Designing an antibody Fv against the POTRA domain of FtsQ

The target is the POTRA domain of FtsQ, a bacterial cell division protein, from Alcanivorax borkumensis.

Target sequence: YPIRKVGVDGVTDVRRQQQIETALAALVREENYFSVPLEEIYQQSQGLSWVEEVSVRRQWPDTVVLTVEER

Starting antibody Fv: VH: EVQLVESGGGVVQPGRSLRLSCAASGFTFSDYYMHWVRQAPGKGPEWVAVISGSDFFMHSADSVKGRFTISRDNSFNTLYLQMNSLGPEDTAVYYCARLSEEALESGSLFLFGFWGQGTLVTVSS VL: QSVLTQPPSVSGAPGQRVTISCTGSSSNIGAGESVHWYQQLPGRAPKLLIFDNNKRPSGVPDRFSGSKSGTSASLAITGLQTEDEAYYYCQSVLLSLNTAVFGGGTKVTVL

Structure prediction before any mutation:
Amino acid sequence: YPIRKVGVDGVTDVRRQQQIETALAALVREENYFSVPLEEIYQQSQGLSWVEEVSVRRQWPDTVVLTVEER
Amino acid sequence: EVQLVESGGGVVQPGRSLRLSCAASGFTFSDYYMHWVRQAPGKGPEWVAVISGSDFFMHSADSVKGRFTISRDNSFNTLYLQMNSLGPEDTAVYYCARLSEEALESGSLFLFGFWGQGTLVTVSS
Amino acid sequence: QSVLTQPPSVSGAPGQRVTISCTGSSSNIGAGESVHWYQQLPGRAPKLLIFDNNKRPSGVPDRFSGSKSGTSASLAITGLQTEDEAYYYCQSVLLSLNTAVFGGGTKVTVL
Repeated sequence: YPIRKVGVDGVTDVRRQQQIETALAALVREENYFSVPLEEIYQQSQGLSWVEEVSVRRQWPDTVVLTVEER
Repeated sequence: EVQLVESGGGVVQPGRSLRLSCAASGFTFSDYYMHWVRQAPGKGPEWVAVISGSDFFMHSADSVKGRFTISRDNSFNTLYLQMNSLGPEDTAVYYCARLSEEALESGSLFLFGFWGQGTLVTVSS
Repeated sequence: QSVLTQPPSVSGAPGQRVTISCTGSSSNIGAGESVHWYQQLPGRAPKLLIFDNNKRPSGVPDRFSGSKSGTSASLAITGLQTEDEAYYYCQSVLLSLNTAVFGGGTKVTVL
């Protein structure tokens, strides 16, 4: 059950979207549903200066979903 | 010259599924965010979903979340929309749209620079 | 119901000026979100006409102009021509859903 998709809700700026993609690509590639590092994904996303809050969850069988609240 | 050609529309019964395709040409497909936008008869457009150039990152409207899945195949320059559990409210012309190059200046992820001709989906009994 | 409200129609004679309003709220236009405008000719897909409130993409005549103030935006067409007869849609972002939102459209009729 490799991770195949990352859903990103709450981002309307193309530069900010690209920052998330850059921060998370290495964390999710070659991971599976059970091995994907959700806490590190949270910390990297939350650490972006424009992020007020982020939630991270898995969706069976192959998806990680971020819901982002911008500052 | 940018071209986007949608296909896969038709008449289906409620609860059924359809898969739409959008053939892209005239640009480097993998460089662009791609969207689906739909327009019900006599109504304004409604944004449906977006996918990154790398095909790994995506987001969809709440009205279709869990039912519709955007995807792409960059080796065949094709964008897809898998539509499940269709209802009458999904009746619309479905357009694929490319993120505008003006988005580099604007910063907006929601700027629809080129649209295809559309494909009609009708959900009726 | 459209989040952005537009009049259903406006009309003008050739050569005249028409304006189209787009009224939003504090959660979209009033929060500083840009407004974009699309022209949809009969039987055609929408075409980007104005972006970032008042900027024209290449190939759009300067008789099309846009503005934004408060929670509202306006598209103006000067020197109205018969080929301008179309539907016009405003578009912005709804911050609470982080999604694109469109107006219901305004039909411009050239008399």

The site comprises a strand (R4 to D9), a loop (G10 to D13) and a helical surface running from V14 to V28. Residues without a prefix belong to the target, while H: and L: mark the binder's heavy and light chains. Numbering is sequential along each chain and follows no antibody scheme. All structures and binding changes described here are computational predictions, not experimental observations.

At the outset, CDR-H2 pairs with the target strand through backbone hydrogen bonds, CDR-H1 faces the helix, and CDR-H3 and CDR-L3 meet the loop. Each trial makes one replacement in the working design, the best so far, and is judged against it.

Trial 1. H:F110A shortens a CDR-H3 phenylalanine that rests against T12 in the target loop. Predicted binding is greatly reduced, and the replacement is discarded. The variant cannot be placed on the target with confidence. Alanine probably leaves a gap where the ring covered the threonine, and the ring may also support CDR-H3 itself.

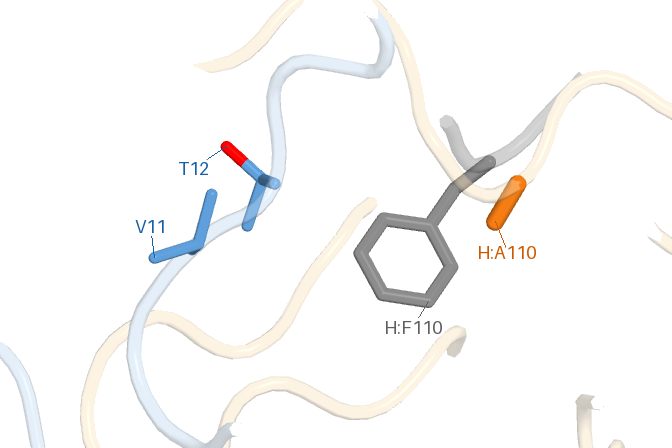
H:F110A near V11 and T12, with the old side chain in gray, the new one in orange and target residues in blue. These views use one predicted model apiece and draw its polar contacts as dashes; only those that persist from model to model count as bonds in the text.

Trial 2. H:Y33N replaces a CDR-H1 tyrosine that lies against V14, Q17 and E21 and hydrogen bonds to E21. The result is a large reduction in predicted binding, so tyrosine stays. No reliable bound arrangement emerges. Asparagine can donate a hydrogen bond, but it is probably too short to reach E21 and has no ring to lay against the helix.

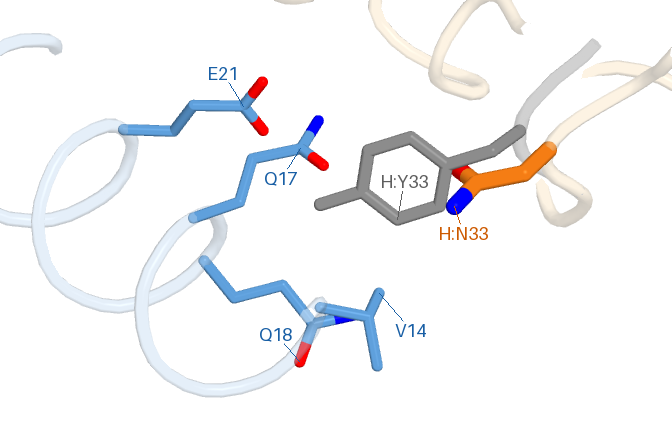
H:Y33N near V14, Q17, Q18 and E21.

Trial 3. H:G107R adds a long, positive side chain to a CDR-H3 glycine whose backbone hydrogen bonds to that of V14. Predicted binding is essentially unchanged, and glycine is retained. The arginine touches D13 and R15 and forms a salt bridge with D13, but the backbone bond is gone and the new charge lies near R15 and R16. Attraction, repulsion and the lost bond plausibly cancel.

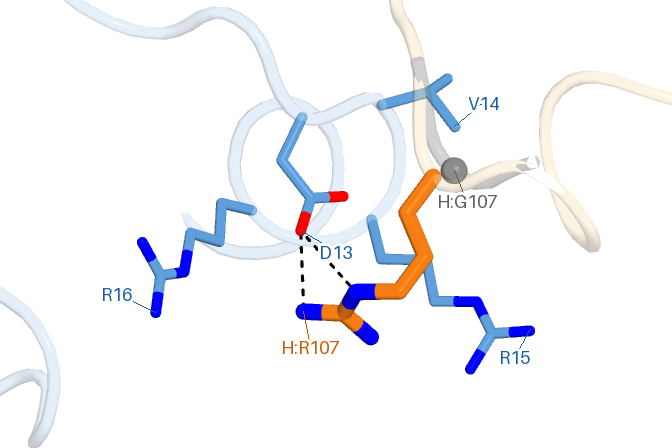
H:G107R near D13, V14, R15 and R16.

Trial 4. H:L109E puts an acid in place of a CDR-H3 leucine that contacts T12 and V14 and makes a backbone hydrogen bond with T12. Predicted binding is sharply reduced, and leucine remains. The model finds no dependable placement for this variant. Burying a carboxylate against valine and threonine would cost hydration with little in return, which may explain the loss.

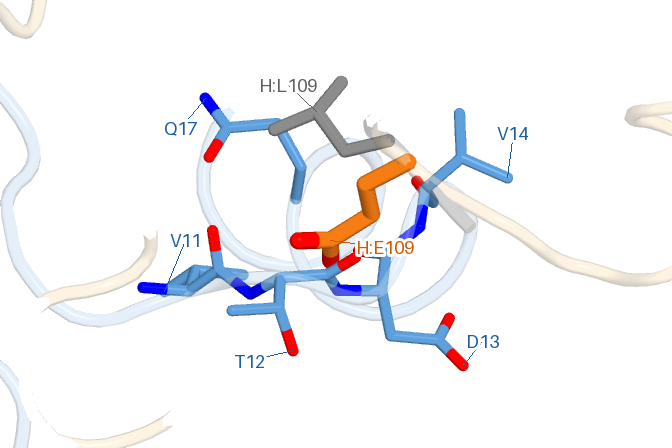
H:L109E near T12, D13 and V14, with the variant laid onto the earlier design's pose.

Trial 5. H:Y33W substitutes a larger aromatic for the tyrosine that touches V14, Q17 and E21. Predicted binding is again much reduced, and the working design stands. The complex is too uncertain for its contacts to be read. Tryptophan lacks the hydroxyl and has a wider ring system, so the position seems to need tyrosine's particular shape and hydrogen bonding.

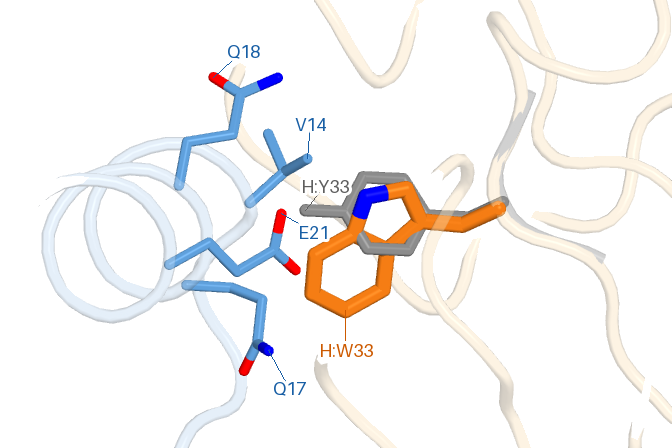
H:Y33W near V14, Q17, Q18 and E21, with the variant laid onto the earlier design's pose.

Trial 6. H:S52L enlarges a CDR-H2 serine that only grazes E21. Predicted binding is reduced, so the replacement is dropped. Leucine packs against Q17 and E21, H:S54 gains a hydrogen bond to E21, and H:F57 reaches A25. However, H:Y33 loses both its packing and its hydrogen bond with E21. The added bulk appears to displace an interaction worth more than those it creates.

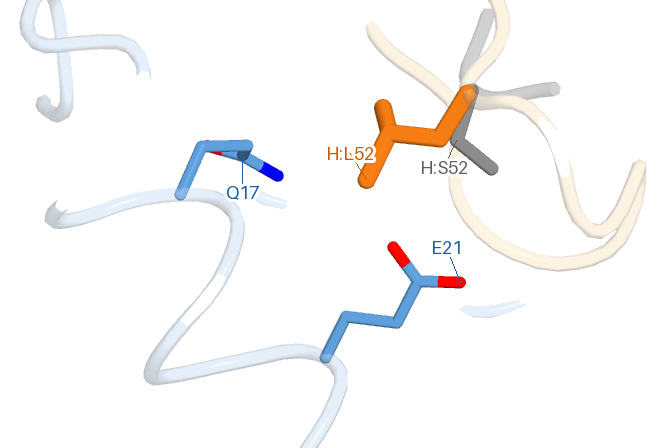
H:S52L near Q17 and E21.

Trial 7. H:L109I exchanges the leucine on T12 and V14 for its isomer. Predicted binding is greatly reduced, and leucine is kept. No trustworthy complex is obtained, so the cause is uncertain. Isoleucine branches closer to the backbone, which could disturb the packing or the backbone bond to T12. Hydrophobicity alone does not seem sufficient here.

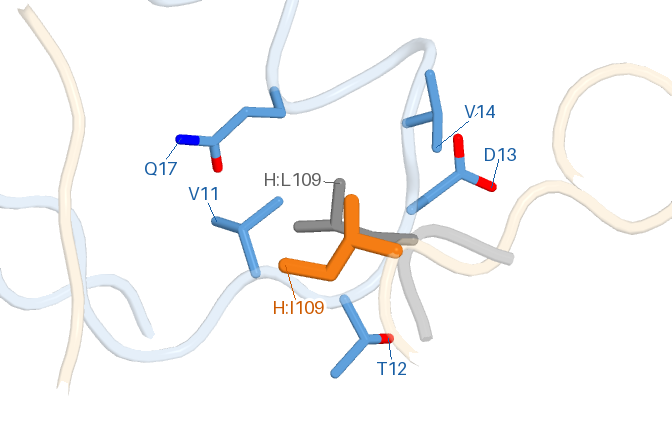
H:L109I near T12, D13 and V14.

Trial 8. L:N98R lengthens a CDR-L3 asparagine that sits against G10 and T12 and gives it a positive charge. Predicted binding is improved, and the variant becomes the working design. Arginine preserves those contacts and extends to E70, forming a salt bridge. Its reach and charge probably suit this edge of the site, although the bridge does not persist in later models and may not be the whole explanation.

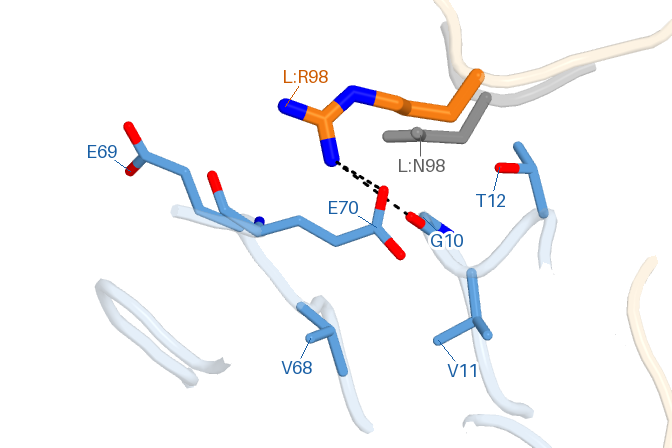
L:N98R near G10, T12 and E70.

Trial 9. H:F56L trims a CDR-H2 phenylalanine that touches I3, R4, V6, V28 and R29 and pairs with the V6 backbone. The replacement improves predicted binding and is carried forward alongside L:N98R. Leucine keeps the backbone bond and packs on K5 and V6, while neighboring H:F57 gains contact with A25. Although leucine touches less of the target, it may let CDR-H2 settle more comfortably between strand and helix.

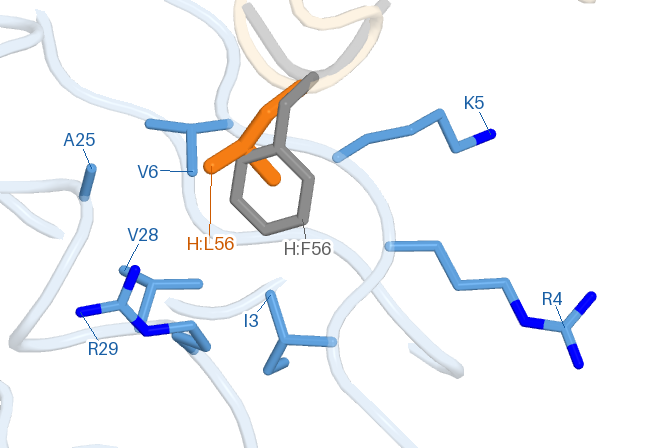
H:F56L near R4, K5, V6, A25 and V28.

Trial 10. L:R98F puts an aromatic ring in place of the arginine lying against G10 and T12. Predicted binding is reduced by a wide margin, so arginine stays. Phenylalanine contacts V11 and T12, and CDR-H2 picks up contacts with G7, V8 and V28. Meanwhile H:L56 leaves K5, H:M58 loses its backbone bond to V8, and framework residue H:K65 loses its salt bridge with D9. The ring seems to shift the binder at the expense of strand pairing.

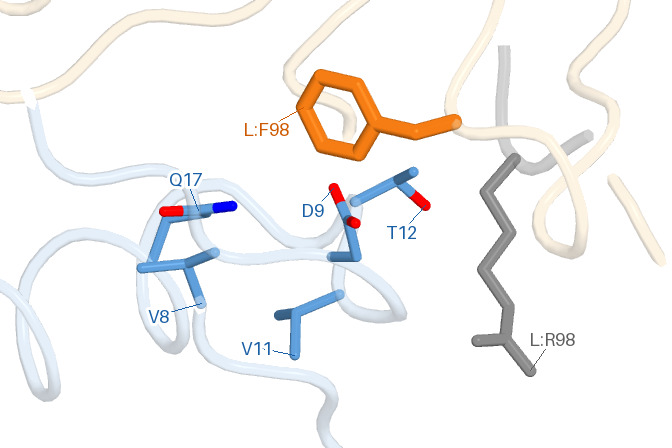
L:R98F near V8, D9, V11 and T12, with the old binder laid onto the new pose.

Trial 11. L:R98N returns the arginine beside G10 and T12 to the original asparagine, now with H:L56 present. Predicted binding is reduced, and the reversal is rejected. Asparagine hydrogen bonds to the V8 backbone and touches D9 and G10, but no longer meets T12. Arginine is thus preferred in both backgrounds, perhaps for its length and its charge near an acidic part of the target.

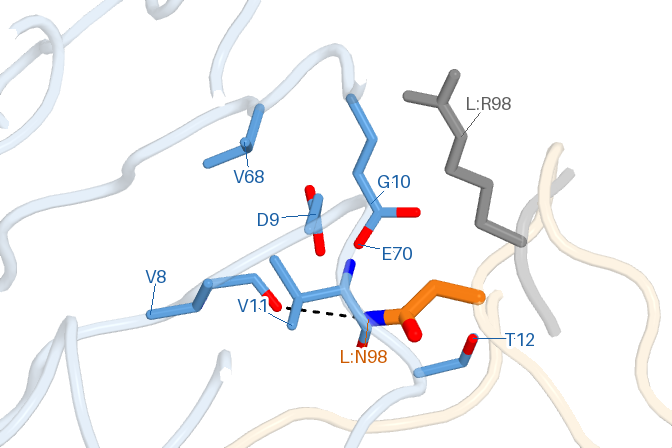
L:R98N near V8, D9, G10 and T12.

Trial 12. H:L99V shortens a CDR-H3 leucine that makes only glancing contact with V14. A large reduction in predicted binding follows, and leucine is retained. Valine has no consistent contact with the target. So small a change in contacts does not explain the result; the leucine may instead help hold CDR-H3 in shape.

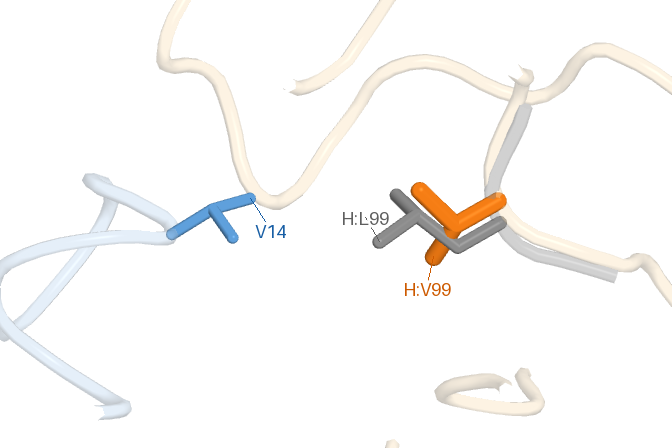
H:L99V near V14.

Trial 13. H:Y33D introduces an acid at the tyrosine that now touches V14, Q17, Q18 and E21 and hydrogen bonds to E21. Predicted binding is heavily reduced, leaving the working design as it was. No convincing bound structure is found. Aspartate removes the ring and the hydrogen bond donor, and would probably repel E21 as well.

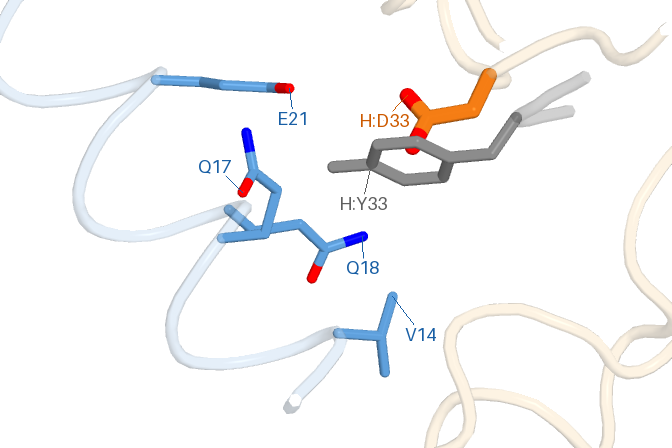
H:Y33D near V14, Q17, Q18 and E21.

Trial 14. L:R98W places tryptophan at the arginine beside G10 and T12. Predicted binding is reduced, and arginine again remains. Tryptophan hydrogen bonds to the backbones of V8 and V11 and packs on D9, V11 and T12. Other binder residues gain contacts with G7, V8 and G10, but H:L56 loses K5, and H:F57 loses L24 and A25. Like phenylalanine, it seems to reposition the binder, though its hydrogen bonding may soften the cost.

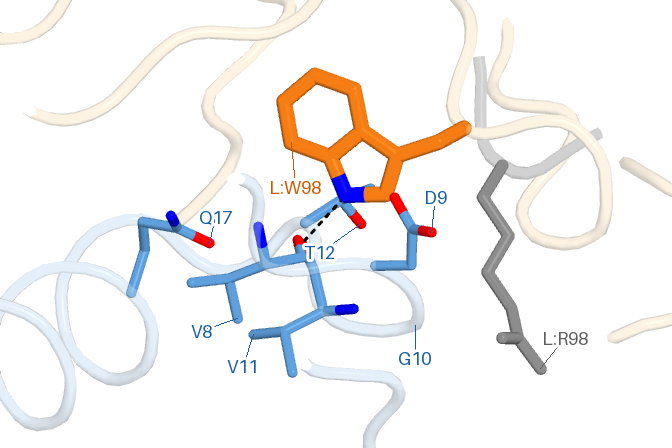
L:R98W near V8, D9, V11 and T12, with the old binder laid onto the new pose.

Trial 15. H:L56V shortens the leucine that packs on K5 and V6 and pairs with the V6 backbone. This reduces predicted binding and is not adopted. Valine keeps its packing and backbone bond with V6 but misses K5, and H:F57 loses A25. Leucine appears to offer a useful middle size, with more reach than valine and less bulk than phenylalanine.

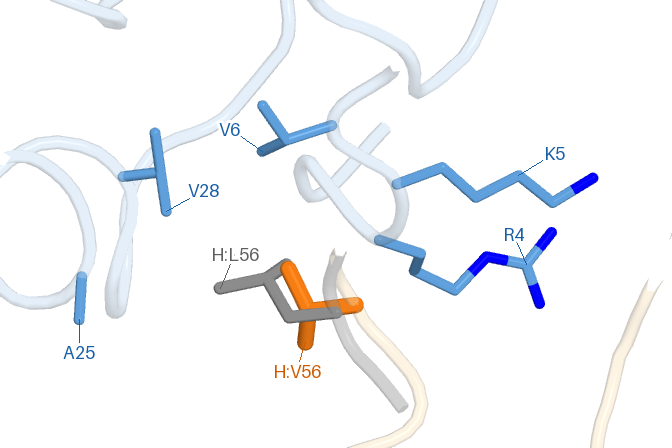
H:L56V near K5, V6 and A25.

Trial 16. H:L99Y installs a large aromatic at the leucine that brushes V14. Predicted binding is greatly reduced, so leucine stays. Despite its size, tyrosine makes no lasting target contact, and the interface again offers no explanation. With both smaller and larger residues disfavored, a close fit within the antibody is a reasonable inference.

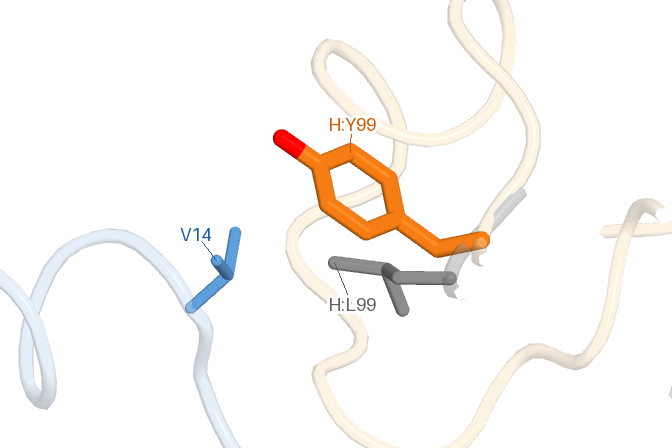
H:L99Y near V14.

Trial 17. H:F57L removes the CDR-H2 ring that contacts V6 on the strand and E21, L24 and A25 on the helix. Predicted binding is much reduced, and phenylalanine is kept. Leucine touches V6, V8, Q17 and E21 but misses L24 and A25. H:S54 and H:L56 gain helix contacts, while H:Y33 loses Q18 and E21, including its hydrogen bond. As in trial 6, a rearrangement that separates H:Y33 from E21 appears costly.

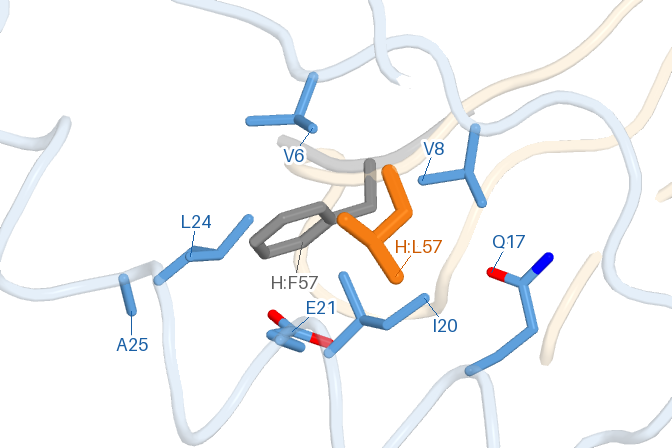
H:F57L near V6, V8, Q17, E21, L24 and A25.

Trial 18. L:V93L extends a CDR-L3 valine that rests against T12. Predicted binding is improved, and the replacement joins the working design. Leucine contacts the same threonine and gains no new partner, so the contacts do not reveal the cause. Its longer side chain may fit more snugly around T12.

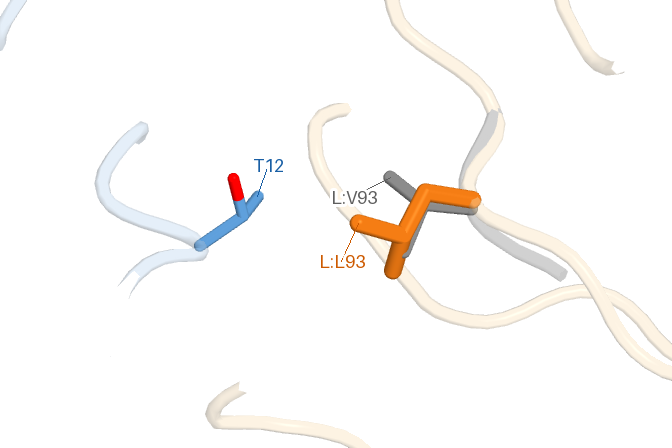
L:V93L near T12.

The best design combines H:F56L, L:V93L and L:N98R. Its predicted binding is greatly improved over the start, and its interface is modelled with confidence.

Final sequence: VH: EVQLVESGGGVVQPGRSLRLSCAASGFTFSDYYMHWVRQAPGKGPEWVAVISGSDLFMHSADSVKGRFTISRDNSFNTLYLQMNSLGPEDTAVYYCARLSEEALESGSLFLFGFWGQGTLVTVSS VL: QSVLTQPPSVSGAPGQRVTISCTGSSSNIGAGESVHWYQQLPGRAPKLLIFDNNKRPSGVPDRFSGSKSGTSASLAITGLQTEDEAYYYCQSLLLSLRTAVFGGGTKVTVL

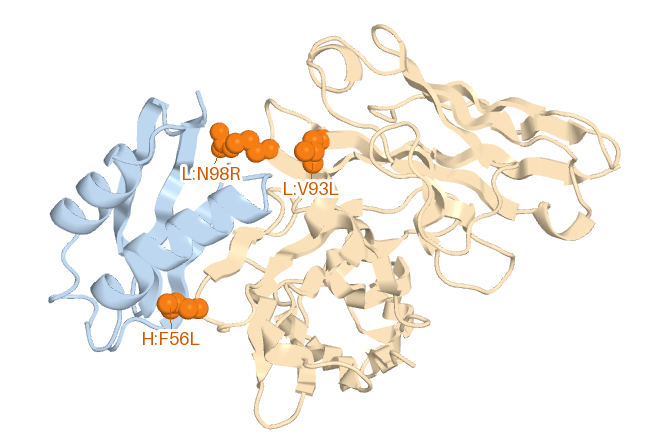
The final complex, with the target in pale blue, the binder in pale orange and side chains that differ from the start as orange spheres.

Along the target strand, the predictions favor preserving the backbone bonds from H:L56 to V6 and from H:M58 to V6 and V8, together with the polar contacts of H:H59 and H:K65 with D9. Leucine is the preferred side chain tested at H:56. Against the helix, they favor phenylalanine at H:57, spanning V6, L24 and A25, and tyrosine at H:33, hydrogen bonded to E21. Serine at H:52 seems to leave room for that bond.

Around T12, the predictions favor closely fitted nonpolar side chains, namely leucine at H:109 and L:93 and phenylalanine at H:110, with a long, positive arginine at L:98. Leucine is also preferred at H:99, despite its scant target contact.

They disfavor acids at H:33 and H:109, aromatic rings at L:98, bulk at H:52, and even conservative changes of shape at H:33, H:99 and H:109. A positive charge at H:107, where D13 is accompanied by R15 and R16, brings no predicted gain. On this target, new contacts offer little in the models when they disturb the strand pairing or the tyrosine's hold on E21.